Interviewer: The target is phage baseplate assembly protein V from Streptomyces, possibly just one domain of it. Its site mixes strands with loops, and greasy side chains with charges and exposed backbone. How does a binder cover the greasy parts while satisfying the polar ones?

The target sequence is: MSGERRTYYGKFRGIVTHNDGADGRIRATVPDVYGSEESPFALPAVPYAGDGLGLYLIPPVGASVWFEFEQGDADRPVWSGCFWGPNQAPAAHPDQKVLRTDLATVTFDDSAASPDTSGITITVKGLTITLDKNGIEINAGTHGVITLSEDKVTVNGDGLEVM

The starting minibinder, 67 residues long, is: GKSPAEVRAELLAIFQDRFANAEDGDDRRGRSKLSQEQIEAVADNALNQYIAFGYDDEWLERVRRPR

Co-folded model of the target and the binder:
């Protein structure tokens, strides 16, 4: 009768309101469960975890998340993933596999229709590392480009070539 | 019904009341203080969910009221 009146099964859509909880815990608005109140800190469900191990990818405030509840208990929330709203995804085609944060992007581009970008790219601002059909490039922008190909290693083009 | 701009304004007002005006110790209602930028991010995504998933005035009322 008292504290065990309502149970919540399945997934509920939330919006992150607090993301600095210990060990990946977040708080969110989940109107269908908490109305206007913020959730308790929800435990993350992650694909890989151990003592000092795992994927630590905590959504920002404002992100869309899935909430679930241990034994349906609204006081024991778990966030189990994220989803994108319209036009929010970091890529538009399934051949592009992307991990994008605010400042960095890692892209696996499997598209045959992307002749200059098929391969792996790591980007932070204007700095890139690429691995593609032509070889490997480390590019620090204006000063410092290292390339590796089947035929040779170069530093700043023909500034240094090792064959 | 309501335009996207009207819904955004309502959502923003709800979340500003919830999170900007939470005096540093209003934790009894489960609230935490957010910056204006964070409040706008929450409201913008709530509007996106409202539009994308076919929410209505009943959902807005749930956002507005305590559980």
């Amino acid at each position: 009768m008292s504290g065990e009146r309502r149970t919540y099964y399945g997934k509920f859509r939330g919006i992150v309101t607090h993301n600095d909880g210990a060990d990946g815990r977040i708080r969110a608005t989940v109107p269908d469960v908490y109305g206007s109140e913020e959730s308790p800190f929800a435990l993350p469900a992650v694909p890989y975890a151990g003592d000092g191990l795992g994927l630590y990818l905590i959504p920002p405030v404002g992100a869309s998340v899935w909430f679930e509840f241990e034994q349906g208990d609204a006081d024991r929330p778990v966030w189990s993933g994220c989803f994108w709203g319209p036009n929010q995804a970091p890529a538009a085609h399934p051949d592009q596999k992307v991990l994008r944060t605010d400042l960095a992007t890692v892209t696996f581009d499997d598209s045959a229709a992307s002749p200059d970008t098929s391969g792996i790219t790591i980007t932070v601002k204007g700095l890139t590392i690429t691995l593609d059909k032509n070889g490997i490039e480390i590019n620090a922008g204006t000063h410092g480009v290292i390339t590796l190909s089947e035929d040779k290693v170069t530093v700043n083009g023909d500034g240094l070539e090792v064959m | 019904g309501k335009s996207p701009a009207e819904v955004r304004a309502e959502l923003l007002a709800i979340f500003q009341d919830r999170f900007a005006n939470a005096e540093d110790g209003d934790d009894r209602r489960g609230r935490s203080k957010l910056s204006q930028e964070q409040i706008e991010a929450v409201a913008d995504n709530a509007l996106n969910q409202y539009i994308a998933f076919g929410y209505d005035d009943e959902w807005l009322e749930r956002v507005r009221r305590p559980r």

Designer: We can take it change by change, comparing each mutant with the current lead. The structures and the effects on binding are all computed, not measured.

Interviewer: Is the R18Y mutant predicted to bind less or more avidly than the starting design?

Designer: Far more avidly. In the binder's first helix, R18 hydrogen-bonds to the backbone of target S36. Tyrosine instead lies against target E37 and E38, bonding to both the backbone and side chain of E38. A ring with a polar tip seems to suit this acidic loop. This mutant becomes the current lead.

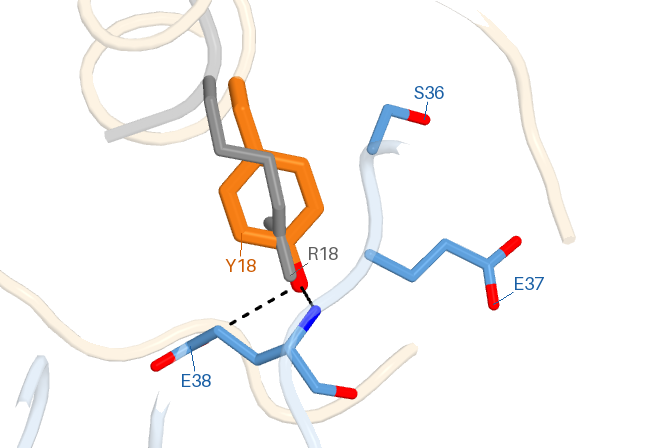
R18Y beside target S36, E37 and E38, with the old side chain gray, the new one orange and target residues blue. The close-ups each come from a single predicted structure, whose polar contacts are dashed; the discussion ignores those that don't recur across predictions.

Interviewer: Is predicted binding better after R31L, or not?

Designer: It's far worse. R31, in a binder loop, only grazes target R27 and E38, yet with leucine no reliable bound arrangement emerges. Such faint contacts don't explain the drop.

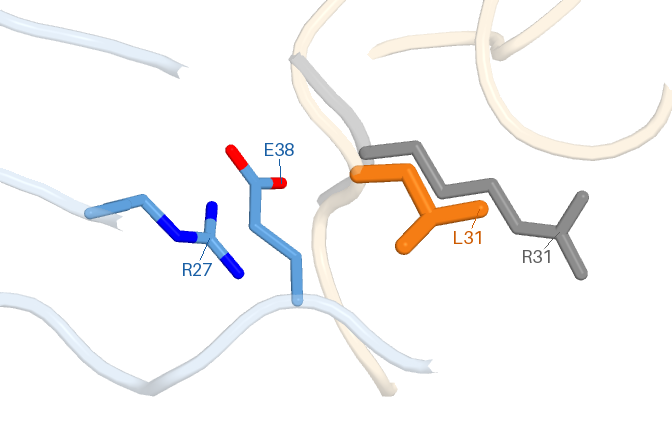
R31L with target R27 and E38.

Interviewer: Is the binder expected to bind better with L34I?

Designer: No, much worse. L34, in the same binder loop, rests on target V61, and the isoleucine mutant can't be placed with confidence. Branching closer to the backbone may disturb the loop, though that is a guess.

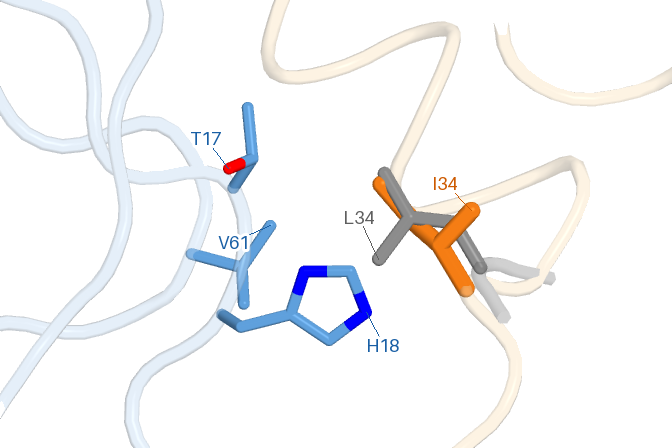
L34I with target T17, H18 and V61.

Interviewer: Is predicted binding lost with S32L?

Designer: Yes, it declines. The binder's loop residue S32 hydrogen-bonds to target H18 and E38. Leucine still touches H18 but makes none of those bonds, and binder Y18 loses its bond to the E38 side chain. The serine hydroxyl probably helps organize this polar cluster.

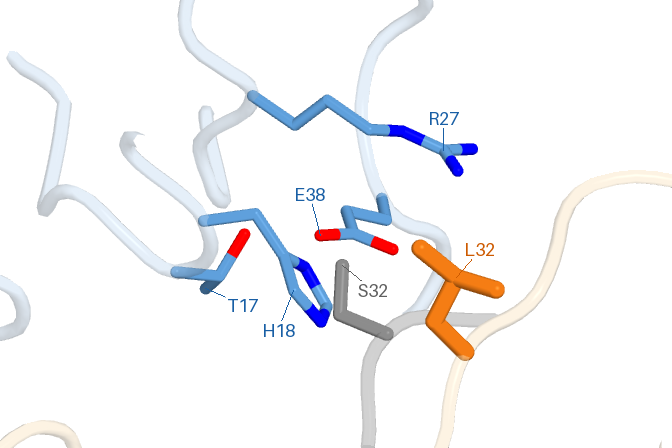
S32L with target T17, H18, R27 and E38.

Interviewer: Does V63E make the modelled binding weaker or stronger?

Designer: Weaker. V63, in the binder's third helix, sits against target P31. Glutamate keeps that contact and adds a backbone bond to target S36, but binder Q49 loses its bond to target G14. A charge may be a poor neighbor for the nonpolar proline ring.

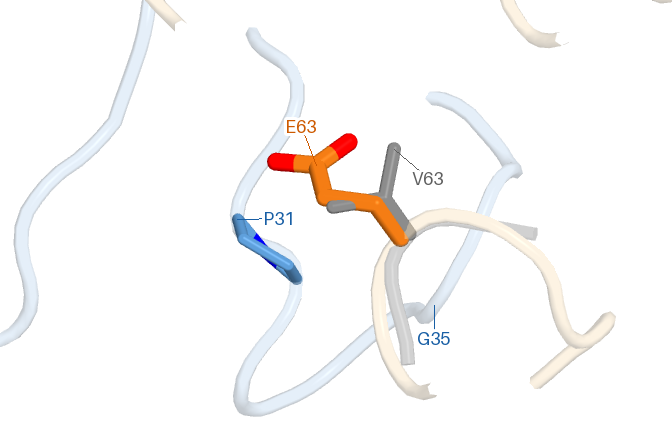
V63E with target P31 and G35.

Interviewer: After Y18F, is the binding prediction better?

Designer: No, it's worse. The binder's ring still lies along target E37 and E38, and now S36, but the hydrogen bonds to E38 disappear. Since only the hydroxyl is removed, this suggests tyrosine's tip matters here.

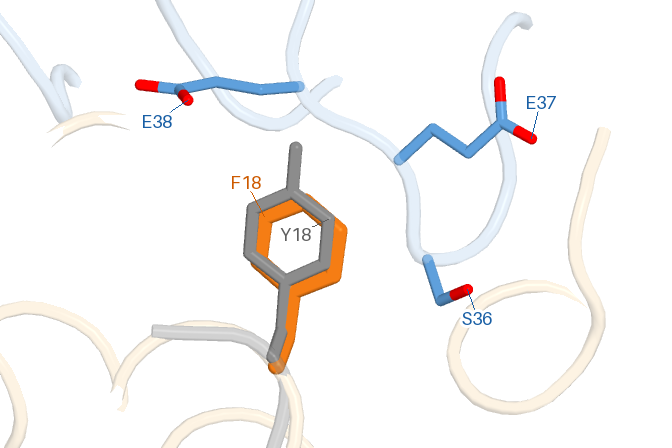
Y18F with target S36, E37 and E38.

Interviewer: Should we expect better binding with V42L?

Designer: No, worse. V42, in the binder's second helix, meets target I15. Leucine reaches T17 too, but binder S32, L34 and Q49 each give up a contact. The extra bulk may nudge the helix out of place.

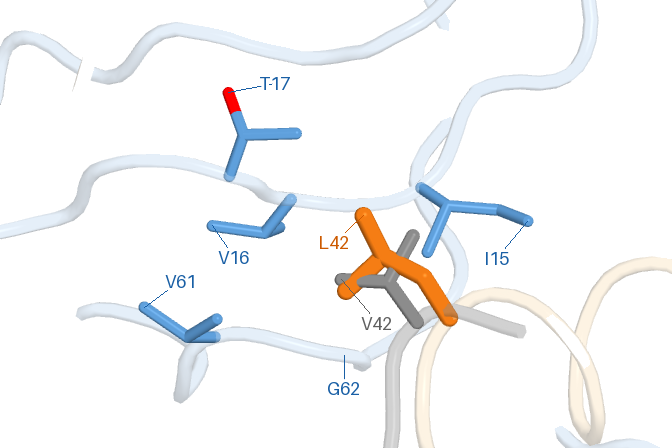
V42L with target I15, V16, T17, V61 and G62.

Interviewer: Does F19Q cost any predicted binding?

Designer: Yes, a great deal. F19, in the binder's first helix, nestles against target T17 and E38. With glutamine there is no dependable model of the complex. A flexible amide presumably can't replace that broad nonpolar surface.

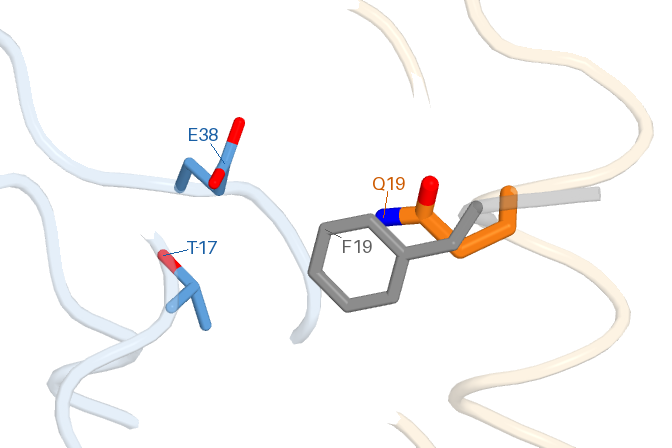
F19Q with target T17 and E38.

Interviewer: Would R67Y bind less or more avidly in the prediction?

Designer: About equally. R67, the binder's last residue, touches target Y34 and forms a salt bridge with D75, but lies near the like charge of R5. Tyrosine exchanges the charge interactions for contact with target V33 and E37, including a backbone hydrogen bond. The trade appears even, and arginine stays.

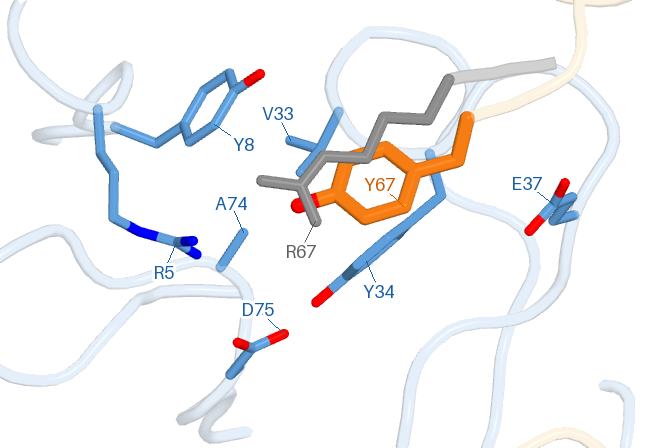
R67Y with target R5, Y8, V33, Y34, E37, A74 and D75.

Interviewer: Is computed binding better after Q49W, or not?

Designer: Better, yes. Q49, in the binder's second helix, touches target I15 and bonds to S64 and the G14 backbone. Tryptophan gives up the G14 bond but spreads across target R13, G14, I15, S64 and F83, still bonding to S64. Its broad ring and NH likely suit this mixed surface, although binder L34 and W59 lose contacts. This is now the current lead.

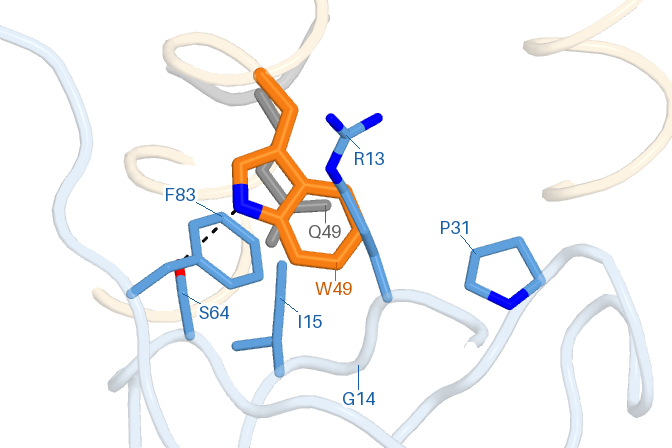
Q49W with target R13, G14, I15, P31, S64 and F83.

Interviewer: Is the binder predicted to do better with V42F?

Designer: No, far worse. Where binder V42 meets only target I15, phenylalanine also reaches V16, T17 and G62. Meanwhile, binder F15 leaves target T29, and binder Q38 leaves target V61. As with leucine, a larger side chain seems to gain contacts at its neighbors' expense.

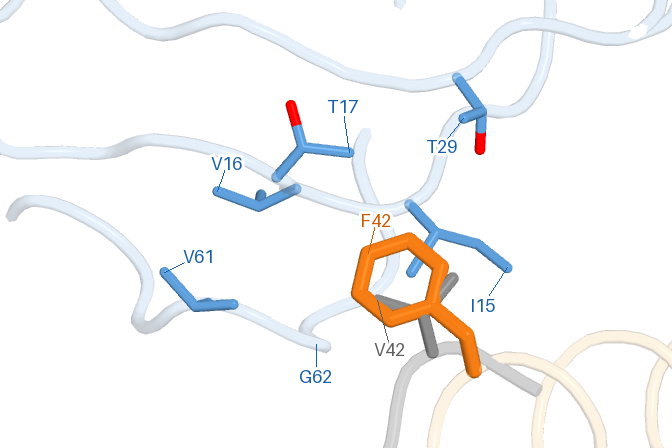
V42F with target I15, V16, T17, T29, V61 and G62.

Interviewer: Is modelled binding lost with P66L?

Designer: Yes, it falls sharply. P66, in the binder's tail, only brushes the target. Leucine settles against target V33, Y34 and G35, but binder R65 loses its backbone bonds to target S36, and binder W49 loses some contact with target S64. Proline's rigidity may keep the tail aligned.

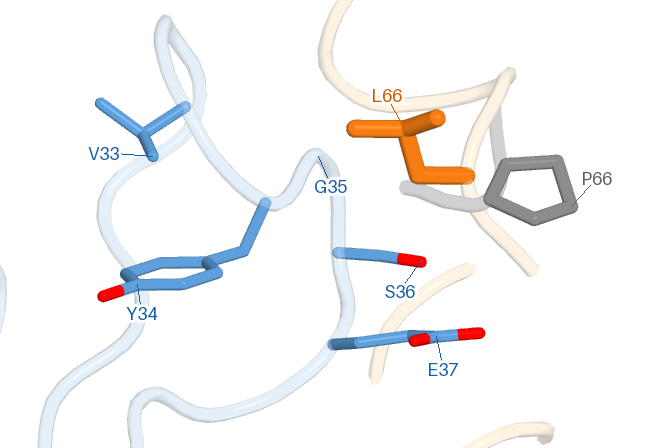
P66L with target V33, Y34, G35, S36 and E37.

Interviewer: Is the N45Q mutant expected to bind less or more avidly?

Designer: More avidly. N45, in the binder's second helix, bonds to target S64 and the G62 backbone. Glutamine keeps the G62 bond, swaps S64 for Q88, and lies against I15 and G62. Binder N48 also meets target P86. The extra methylene plausibly adds reach and packing while retaining the amide. This mutant takes over as the current lead.

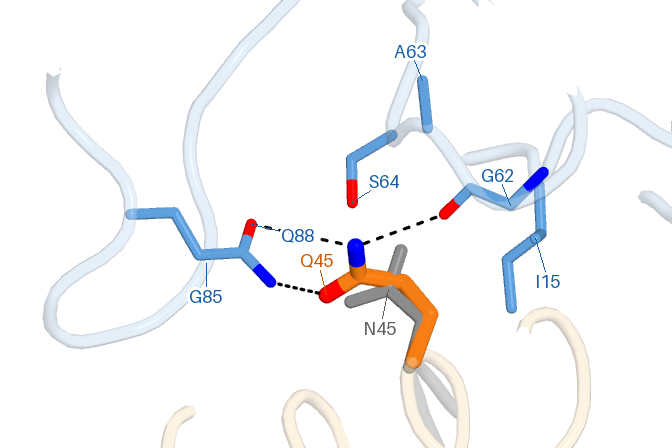
N45Q with target I15, G62, A63, S64, G85 and Q88.

Interviewer: Does the binding prediction improve after S32H?

Designer: No, it worsens. The binder's histidine touches target H18 and bonds to it through the backbone, but serine's bonds to target E38 vanish, as does the bond from binder Y18 to that side chain. With leucine also faring worse, the position seems to need something small as well as polar.

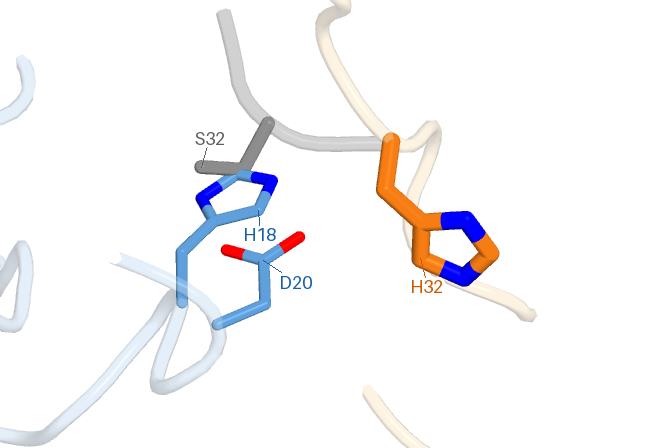
S32H, with the old binder laid onto the new pose, beside target H18 and D20.

Interviewer: Would you expect better binding with F19N?

Designer: No, much worse. Asparagine makes no lasting target contact where binder F19 covers target T17 and E38, and binder S32 loses a bond to E38. Both amides fare badly here, which points to a need for nonpolar bulk.

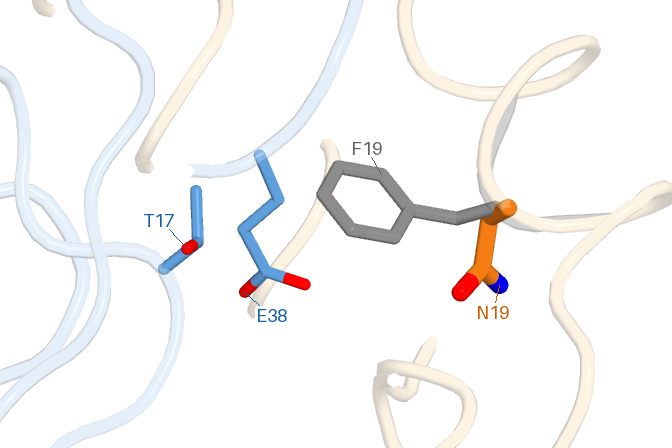
F19N with target T17 and E38.

Interviewer: On the current lead, is predicted binding lost with R67Y?

Designer: No, it's preserved, as before. The binder's tail again trades its salt bridge with target D75 for contacts with V33 and E37, while staying on Y34. Either arrangement seems acceptable, and arginine remains.

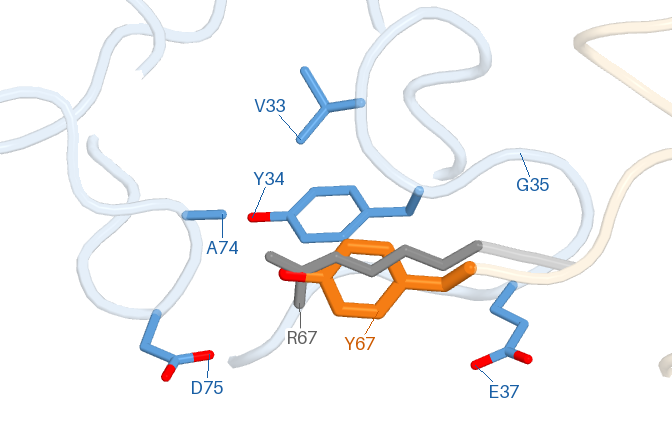
R67Y with target V33, Y34, G35, E37, A74 and D75.

Interviewer: Is computed binding weaker or stronger with R65T?

Designer: About the same. Binder R65 holds target S36 through its backbone. Threonine loses one bond but keeps the backbone-to-backbone link, so the side chain probably matters little. The change isn't carried forward.

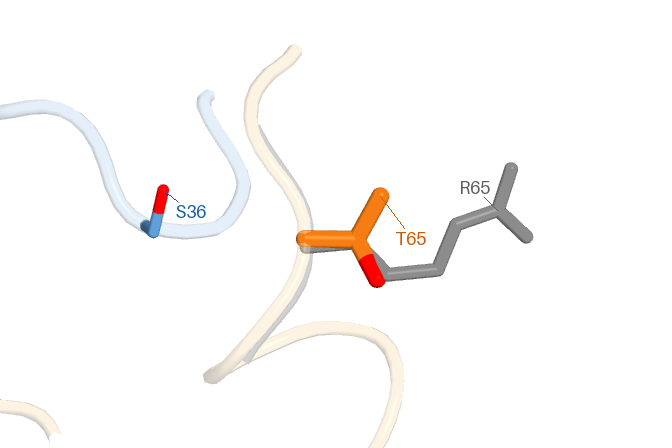
R65T with target S36.

Interviewer: Is predicted binding better after Y55E, or not?

Designer: It's worse. Y55, in the loop after the binder's second helix, hydrogen-bonds to target R13. Glutamate makes a salt bridge instead, while binder Y18 loses a bond to target E38. Charge pairing may not repay the cost of shedding water and losing the ring.

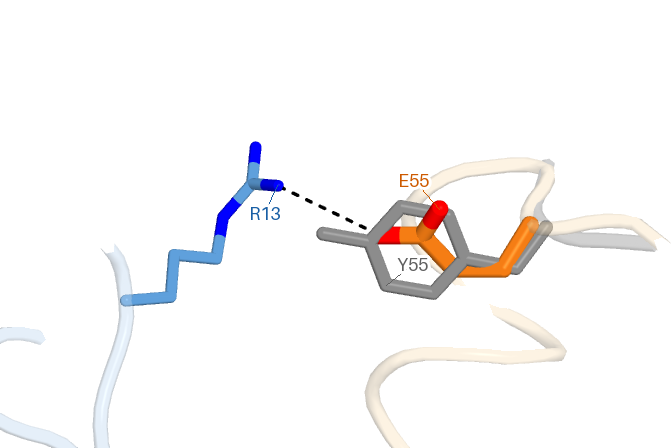
Y55E with target R13.

Interviewer: Does the binder bind better with Y55I, as modelled?

Designer: No, far worse. The binder's isoleucine scarcely reaches target R13 and can't replace tyrosine's hydrogen bond. Alongside the glutamate result, this suggests that both the ring and a polar tip are useful.

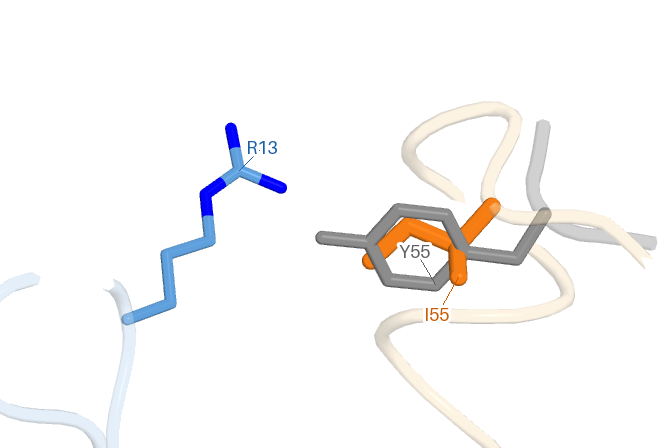
Y55I with target R13.

Interviewer: Which design comes out best overall?

Designer: The one carrying R18Y, Q49W and N45Q. It is predicted to bind far better than the start, and its interface is modelled with confidence.

Its sequence is: GKSPAEVRAELLAIFQDYFANAEDGDDRRGRSKLSQEQIEAVADQALNWYIAFGYDDEWLERVRRPR

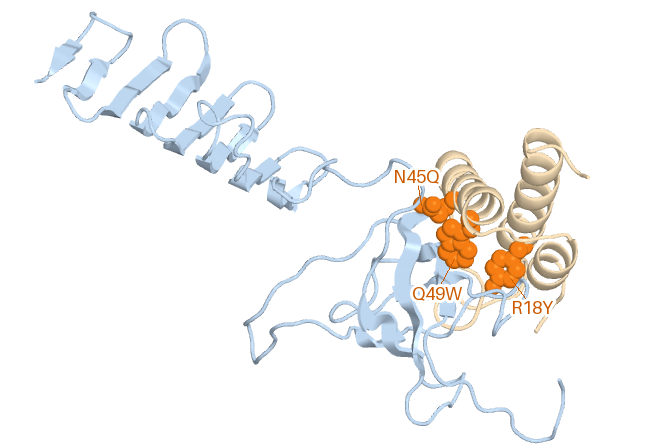
The whole final complex, with the target pale blue, the binder pale orange and the side chains that differ from the start as orange spheres.

Interviewer: So what does this target want from a binder?

Designer: The predictions favor aromatic rings with polar groups where its surface is mixed: binder Y18 at target E37 and E38, binder W49 across the strands around target I15 and S64, and binder Y55 at target R13. They also favor a nonpolar ring at binder position 19 against target T17, a small hydroxyl at 32 between target H18 and E38, and a long amide at 45 reaching target G62 and Q88. Compact valines suit binder positions 42 and 63, against target I15 and P31 respectively.

The binder's tail tolerates threonine at 65 and tyrosine at 67, but P66 is best kept, as are R31 and L34 in the first loop. The predictions argue against extra bulk at 32 or 42, amides at 19, and glutamate at 55 or 63. Above all, they caution against adding contacts in one place at the cost of the packing and hydrogen bonds around it.